Student: The target is a dioxygenase, with this sequence: MTQGPRVYGSERDDPAPGPQPGRDYRELTGGPLDGQLIEVTGWTEEDITTGAYLITPHSAFGPGGRASYGPTFSRPDGPWVWEGDVP

The starting binder is an antibody Fv: VH: QVQLVQSGAEVKKPGASVKVSCKASGYNFTYSYMNWVRQAPGQGLEWMGWIDLRDGDTDYAQKVQGRVTMTADTSTSTAYMDLRSLRSDDTAVYYCARRLLWSKTRKLDVWGQGTTVTVSS VL: DIVMTQTPLSLSVTPGQPASISCKSSQSLLDSNGFTRLYWYLQKPGQPPQLLIYEVSNRKSGVPDRFSGSGSGTDFTLKISRVEAEDVGIYYCMQAFQTPYTFGQGTKVEIK

Where do they meet?

Tutor: Mainly along the target's helix around Glu46, Asp47 and Thr50, its strand from Ala52 to Ile55, and loop residues such as Tyr8, Gly42 and Trp43. Antibody residues are called heavy or light and are numbered sequentially along each chain. Every structure and outcome here is computed, with no binding measured.

Student: What happens with light Ser61 to Asp?

Tutor: This CDR-L2 serine hydrogen-bonds through its backbone to the target's Glu46. The substitution is predicted to be harmless but brings no gain, so the starting design remains the incumbent, the best so far. Aspartate keeps the bond and rests against Glu46, where repulsion between like charges may offset the added contact.

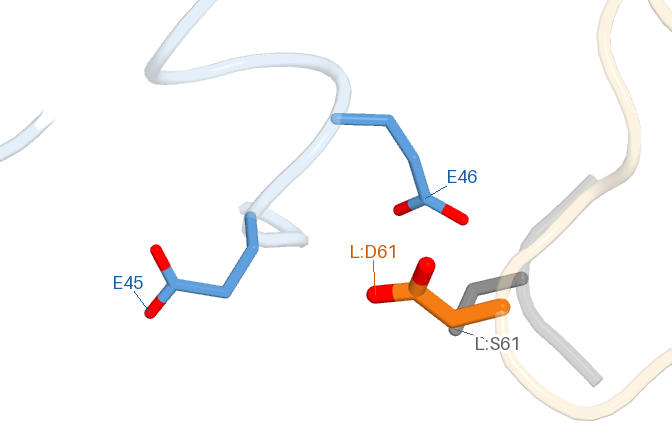
Light Ser61 to Asp beside target Glu45 and Glu46, with the old side chain gray, the new one orange and target residues blue. In every panel, a dashed line is a polar contact in that particular model; the discussion ignores those that don't recur across predictions.

Student: And heavy Trp102 to Tyr?

Tutor: This CDR-H3 tryptophan lies against the target's Tyr8, Ile38 and Leu54, and its backbone hydrogen-bonds to that of Tyr53. Predicted binding is stronger, and the variant becomes the incumbent. Tyrosine trades Ile38 for Ile55 and keeps the rest. Heavy Tyr31 now reaches Ile38, while heavy Ser103 loses touch with target Trp43 and heavy Lys104 loses a backbone bond to target Gly51. The smaller ring may fit this largely hydrophobic patch more comfortably.

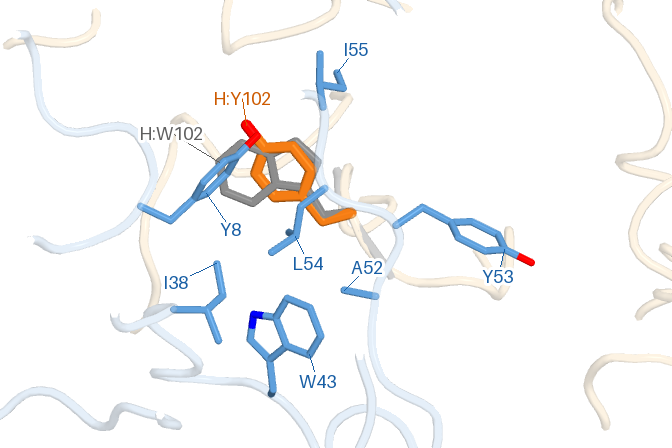
Heavy Trp102 to Tyr among target Tyr8, Ile38, Tyr53, Leu54 and Ile55.

Student: What about heavy Tyr102 to Gln?

Tutor: That replaces the ring touching the target's Tyr8, Leu54 and Ile55. The design ranks far worse, so tyrosine stays. The antibody can no longer be placed reliably, perhaps because a flexible polar amide covers this patch poorly compared with either aromatic ring.

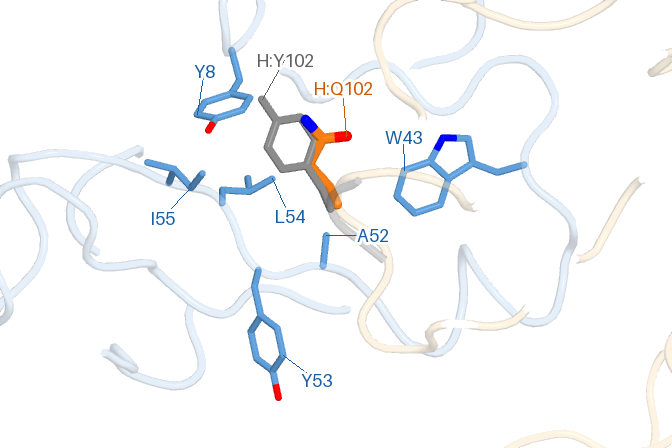
Heavy Tyr102 to Gln near target Tyr8, Leu54 and Ile55.

Student: How does heavy Asp55 to Asn fare?

Tutor: This CDR-H2 aspartate has no lasting contact with the target. Predicted affinity is about the same, and the incumbent stands. Asparagine finds no partner either, which suggests that the charge here matters little.

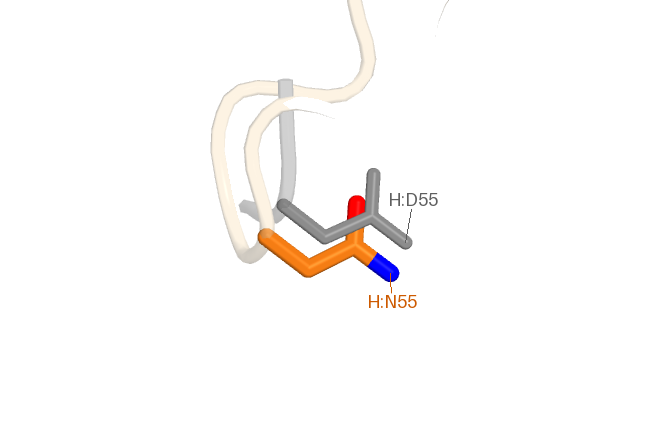
Heavy Asp55 to Asn, with no target residue close enough to draw.

Student: Suppose we change heavy Leu100 to Tyr?

Tutor: In the incumbent, this CDR-H3 leucine leans on the target's Trp43. The modelled interaction gets much weaker, and leucine is retained. There is no dependable structure to inspect, but a longer, rigid ring may not fit the space beside Trp43.

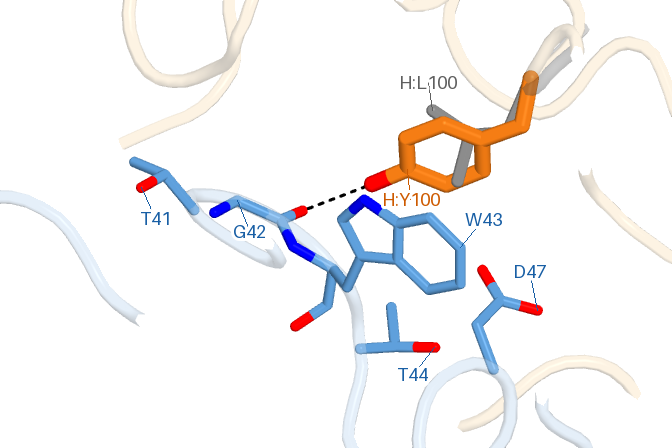
Heavy Leu100 to Tyr beside target Gly42, Trp43 and Asp47.

Student: What does light Arg59 to Gln do?

Tutor: The arginine, in CDR-L2, only grazes the target's Glu46. This step leaves the ranking essentially unchanged and is not carried forward. Glutamine's contact is just as marginal, so the positive charge probably contributes little.

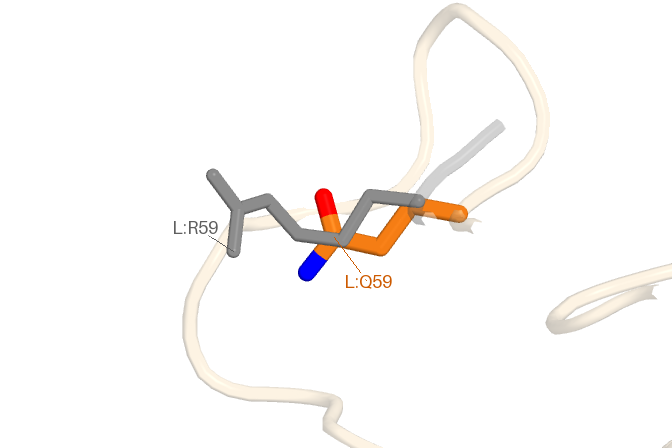
Light Arg59 to Gln, with no target residue within drawing distance.

Student: And heavy Lys104 to Tyr?

Tutor: This CDR-H3 lysine runs along the target from Thr50 to Tyr53, hydrogen-bonds to Ser68 and the Thr50 backbone, and forms a salt bridge with Glu83. The substitution is predicted to be very harmful and is dropped. The binding geometry becomes uncertain. Tyrosine cannot supply the salt bridge, and its ring may be too wide for the lysine's path.

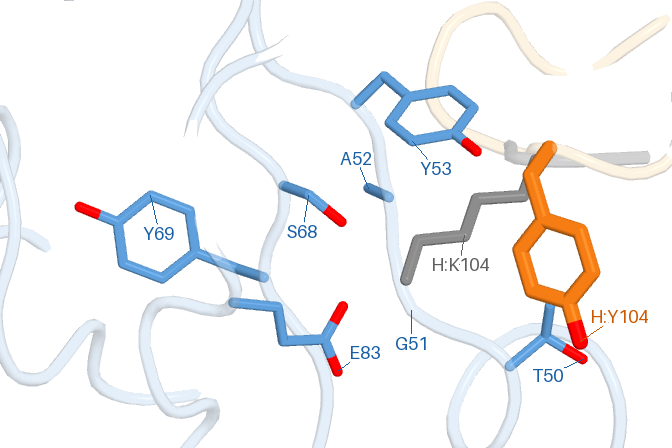
Heavy Lys104 to Tyr, laid onto the earlier design's pose, near target Thr50, Ser68 and Glu83.

Student: What follows from heavy Arg98 to Ser?

Tutor: From the base of CDR-H3, the arginine hydrogen-bonds to the backbone of the target's Gly42. Predicted affinity is lower, so arginine stays. Serine makes no steady contact, presumably being too short, and a new contact between heavy Leu100 and target Asp47 apparently does not compensate.

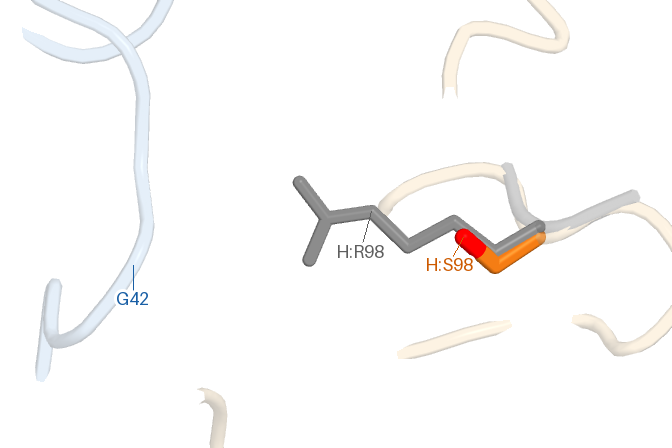
Heavy Arg98 to Ser next to target Gly42.

Student: How about heavy Lys104 to Met?

Tutor: Lysine's stem follows target Thr50 to Tyr53, and its tip meets Ser68 and Glu83. With methionine, predicted binding is far weaker, and the incumbent holds. No trustworthy arrangement emerges. Methionine resembles the stem but lacks the charged tip, so a slender shape alone seems insufficient.

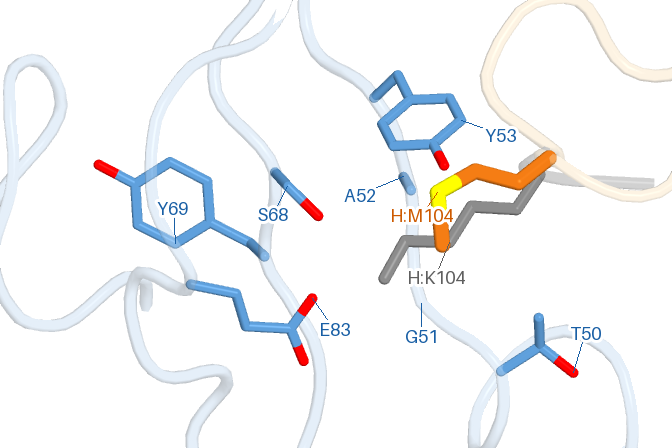
Heavy Lys104 to Met, overlaid on the earlier design's pose, with target Tyr53, Ser68 and Glu83.

Student: And heavy Lys104 to Arg?

Tutor: This puts a different positive group in place of the amine that meets the target's Ser68 and Glu83. It ranks far worse and is set aside. Its contacts cannot be read with confidence, but arginine's longer reach and broad, flat end may not suit a site that accommodates a compact amine.

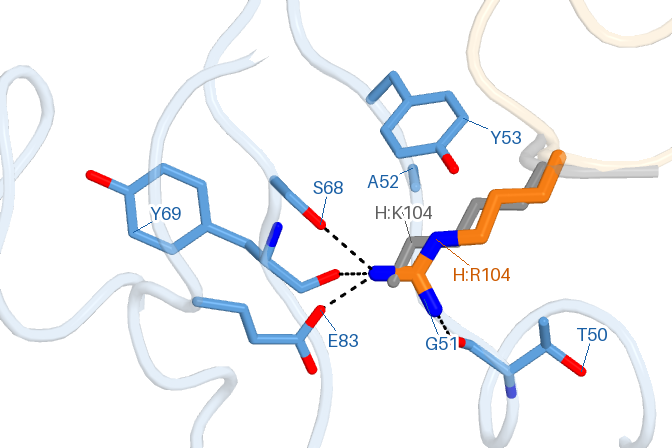
Heavy Lys104 to Arg near target Thr50, Ser68 and Glu83.

Student: What happens with heavy Lys107 to Gln?

Tutor: This CDR-H3 lysine forms a salt bridge with the target's Asp47. The modelled interaction gets stronger, and glutamine joins heavy Tyr102 in the incumbent. It hydrogen-bonds to Asp47, as heavy Ser103 and Thr105 now do, and heavy Leu100 touches that residue too. Heavy Asn28 loses its packing against target Glu39, as does light Phe35 against target Tyr53. A network of neutral donors may serve Asp47 better than the salt bridge does.

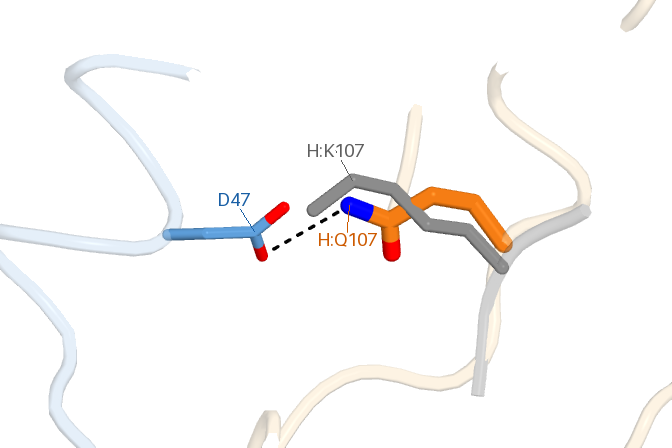
Heavy Lys107 to Gln beside target Asp47.

Student: What about heavy Asp57 to Leu?

Tutor: This CDR-H2 aspartate has no stable partner on the target. Predicted affinity is much lower, so aspartate is kept. Leucine has no partner either, and the contacts do not explain the loss. An effect on the loop's own shape is only a guess.

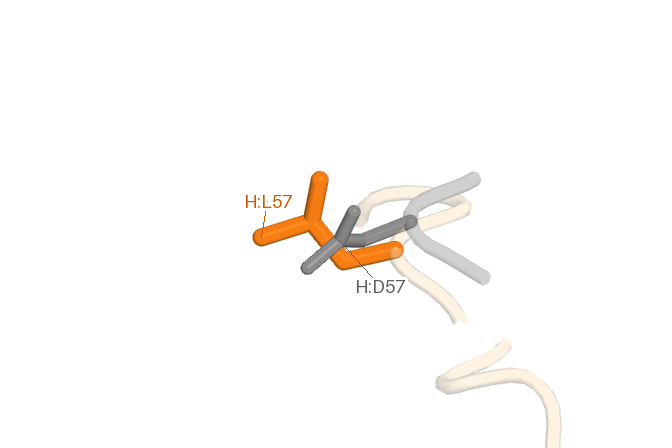
Heavy Asp57 to Leu, with no target residue near enough to show.

Student: How does heavy Lys104 to Arg fare now that heavy Gln107 is present?

Tutor: The lysine still lies along target Thr50 to Tyr53 and reaches Ser68 and Glu83. Arginine is again predicted to be very harmful and is discarded. The complex is as before too uncertain to interpret, so the change at heavy 107 does not appear to relieve the suspected misfit.

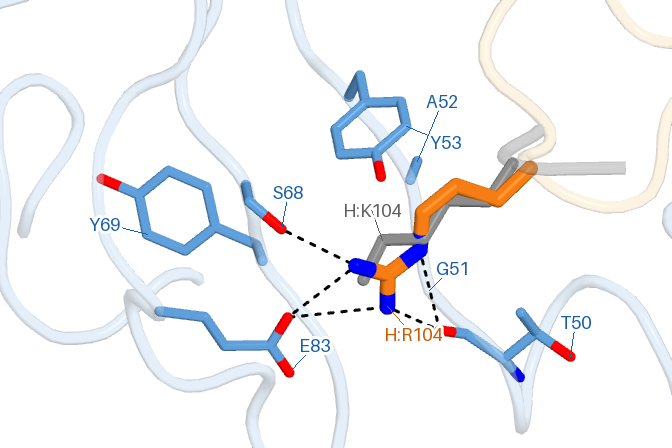
Heavy Lys104 to Arg among target Thr50, Tyr53, Ser68 and Glu83.

Student: And heavy Lys104 to Ile?

Tutor: The same contacts are involved, including the bonds to target Thr50, Ser68 and Glu83. The modelled interaction gets far weaker, and lysine remains. No reliable placement results. Isoleucine is short, branched and nonpolar, so it probably can neither reach nor satisfy the polar partners.

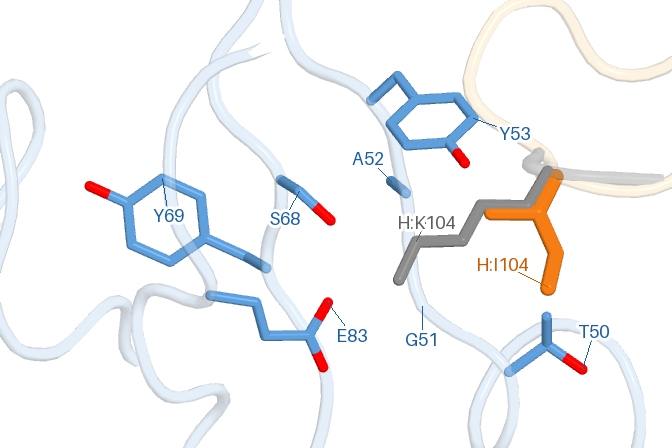
Heavy Lys104 to Ile, laid onto the earlier design's pose, near target Thr50, Ser68 and Glu83.

Student: What does heavy Gln107 to Gly do?

Tutor: It removes the side chain that hydrogen-bonds to the target's Asp47. The design ranks far worse, so glutamine stays. Glycine holds no contact, although heavy Asn28 and light Phe35 regain their packing against target Glu39 and Tyr53, respectively. Lysine and glutamine both engage Asp47, and losing that link, perhaps with a floppier loop, is the likely cost.

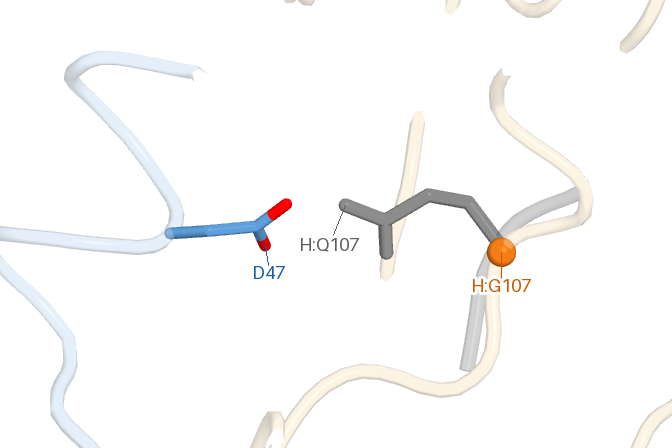
Heavy Gln107 to Gly beside target Asp47.

Student: How about light Tyr54 to Ile?

Tutor: This framework tyrosine sits against the target's Glu46. Predicted binding hardly moves, and the incumbent is unchanged. Isoleucine touches Glu46 as well, suggesting that this contact needs neither the ring nor its hydroxyl.

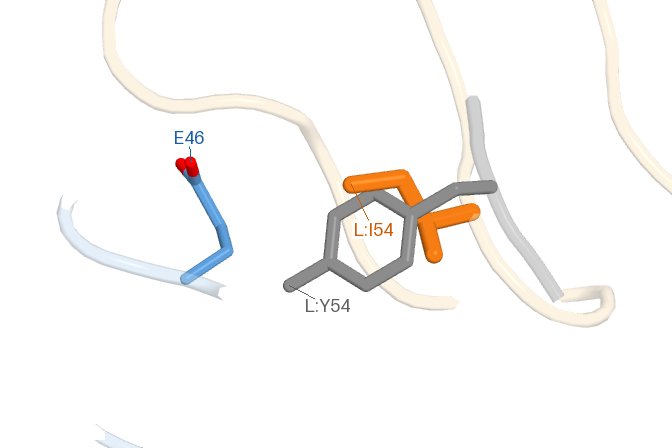
Light Tyr54 to Ile next to target Glu46.

Student: And heavy Ser103 to Ala?

Tutor: In the incumbent, this CDR-H3 serine hydrogen-bonds to the target's Asp47. Predicted affinity is higher, and the substitution is adopted. Alanine gives up that bond and nestles against target Trp43 and Asp47. Heavy Lys104 recovers its backbone bond to target Gly51, light Asn33 meets target Tyr53, and light Phe35 meets target Thr50. A methyl group may suit the tryptophan's surroundings better than a hydroxyl, letting the loop settle.

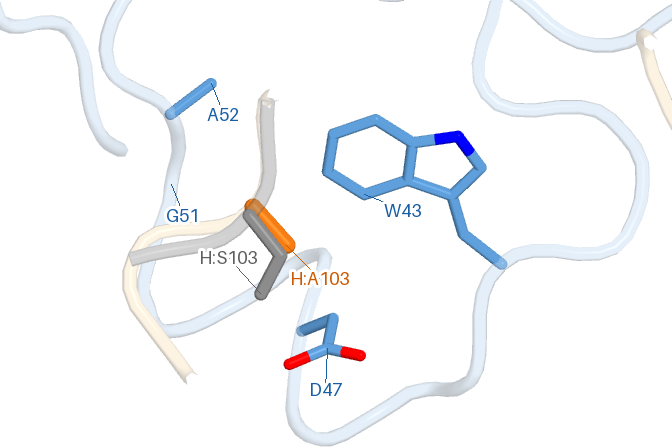
Heavy Ser103 to Ala among target Trp43, Asp47, Gly51 and Ala52.

Student: Which design is best overall?

Tutor: The one combining heavy Trp102 to Tyr, Ser103 to Ala and Lys107 to Gln, all in CDR-H3. It ranks far better than the start, and its interface is predicted with confidence.

Its sequence is: VH: QVQLVQSGAEVKKPGASVKVSCKASGYNFTYSYMNWVRQAPGQGLEWMGWIDLRDGDTDYAQKVQGRVTMTADTSTSTAYMDLRSLRSDDTAVYYCARRLLYAKTRQLDVWGQGTTVTVSS VL: DIVMTQTPLSLSVTPGQPASISCKSSQSLLDSNGFTRLYWYLQKPGQPPQLLIYEVSNRKSGVPDRFSGSGSGTDFTLKISRVEAEDVGIYYCMQAFQTPYTFGQGTKVEIK

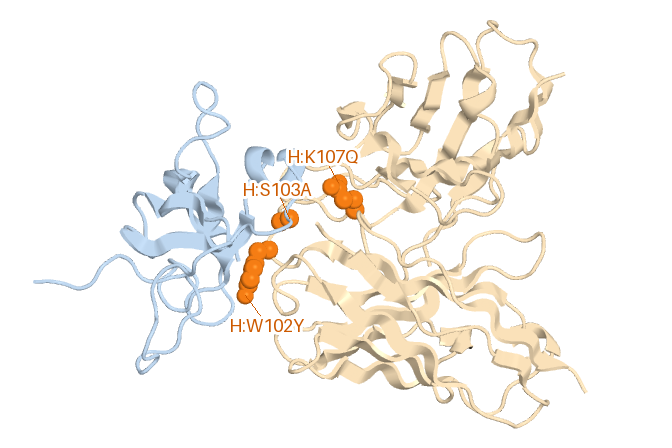
The whole final complex, with the target pale blue, the binder pale orange and side chains that differ from the start as orange spheres.

Student: So what does this target want from a binder?

Tutor: The predictions favor a closely fitted CDR-H3. At heavy 104 they favor lysine, whose slim stem and charged tip reach the target's Ser68 and Glu83. Every replacement tried, even arginine, ranks far worse. They also favor an aromatic ring at heavy 102, tyrosine over tryptophan, against target Tyr8, Leu54 and Ile55, with leucine at heavy 100 and a small nonpolar alanine at heavy 103 beside target Trp43. Glutamine at heavy 107 is the preferred partner for target Asp47, and arginine at heavy 98 has the length to bond to target Gly42.

They argue against tyrosine at heavy 100, glutamine at heavy 102, very small residues at heavy 98 or 107, and leucine at heavy 57, even though that position makes no steady contact. The light chain substitutions around target Glu46 make little predicted difference.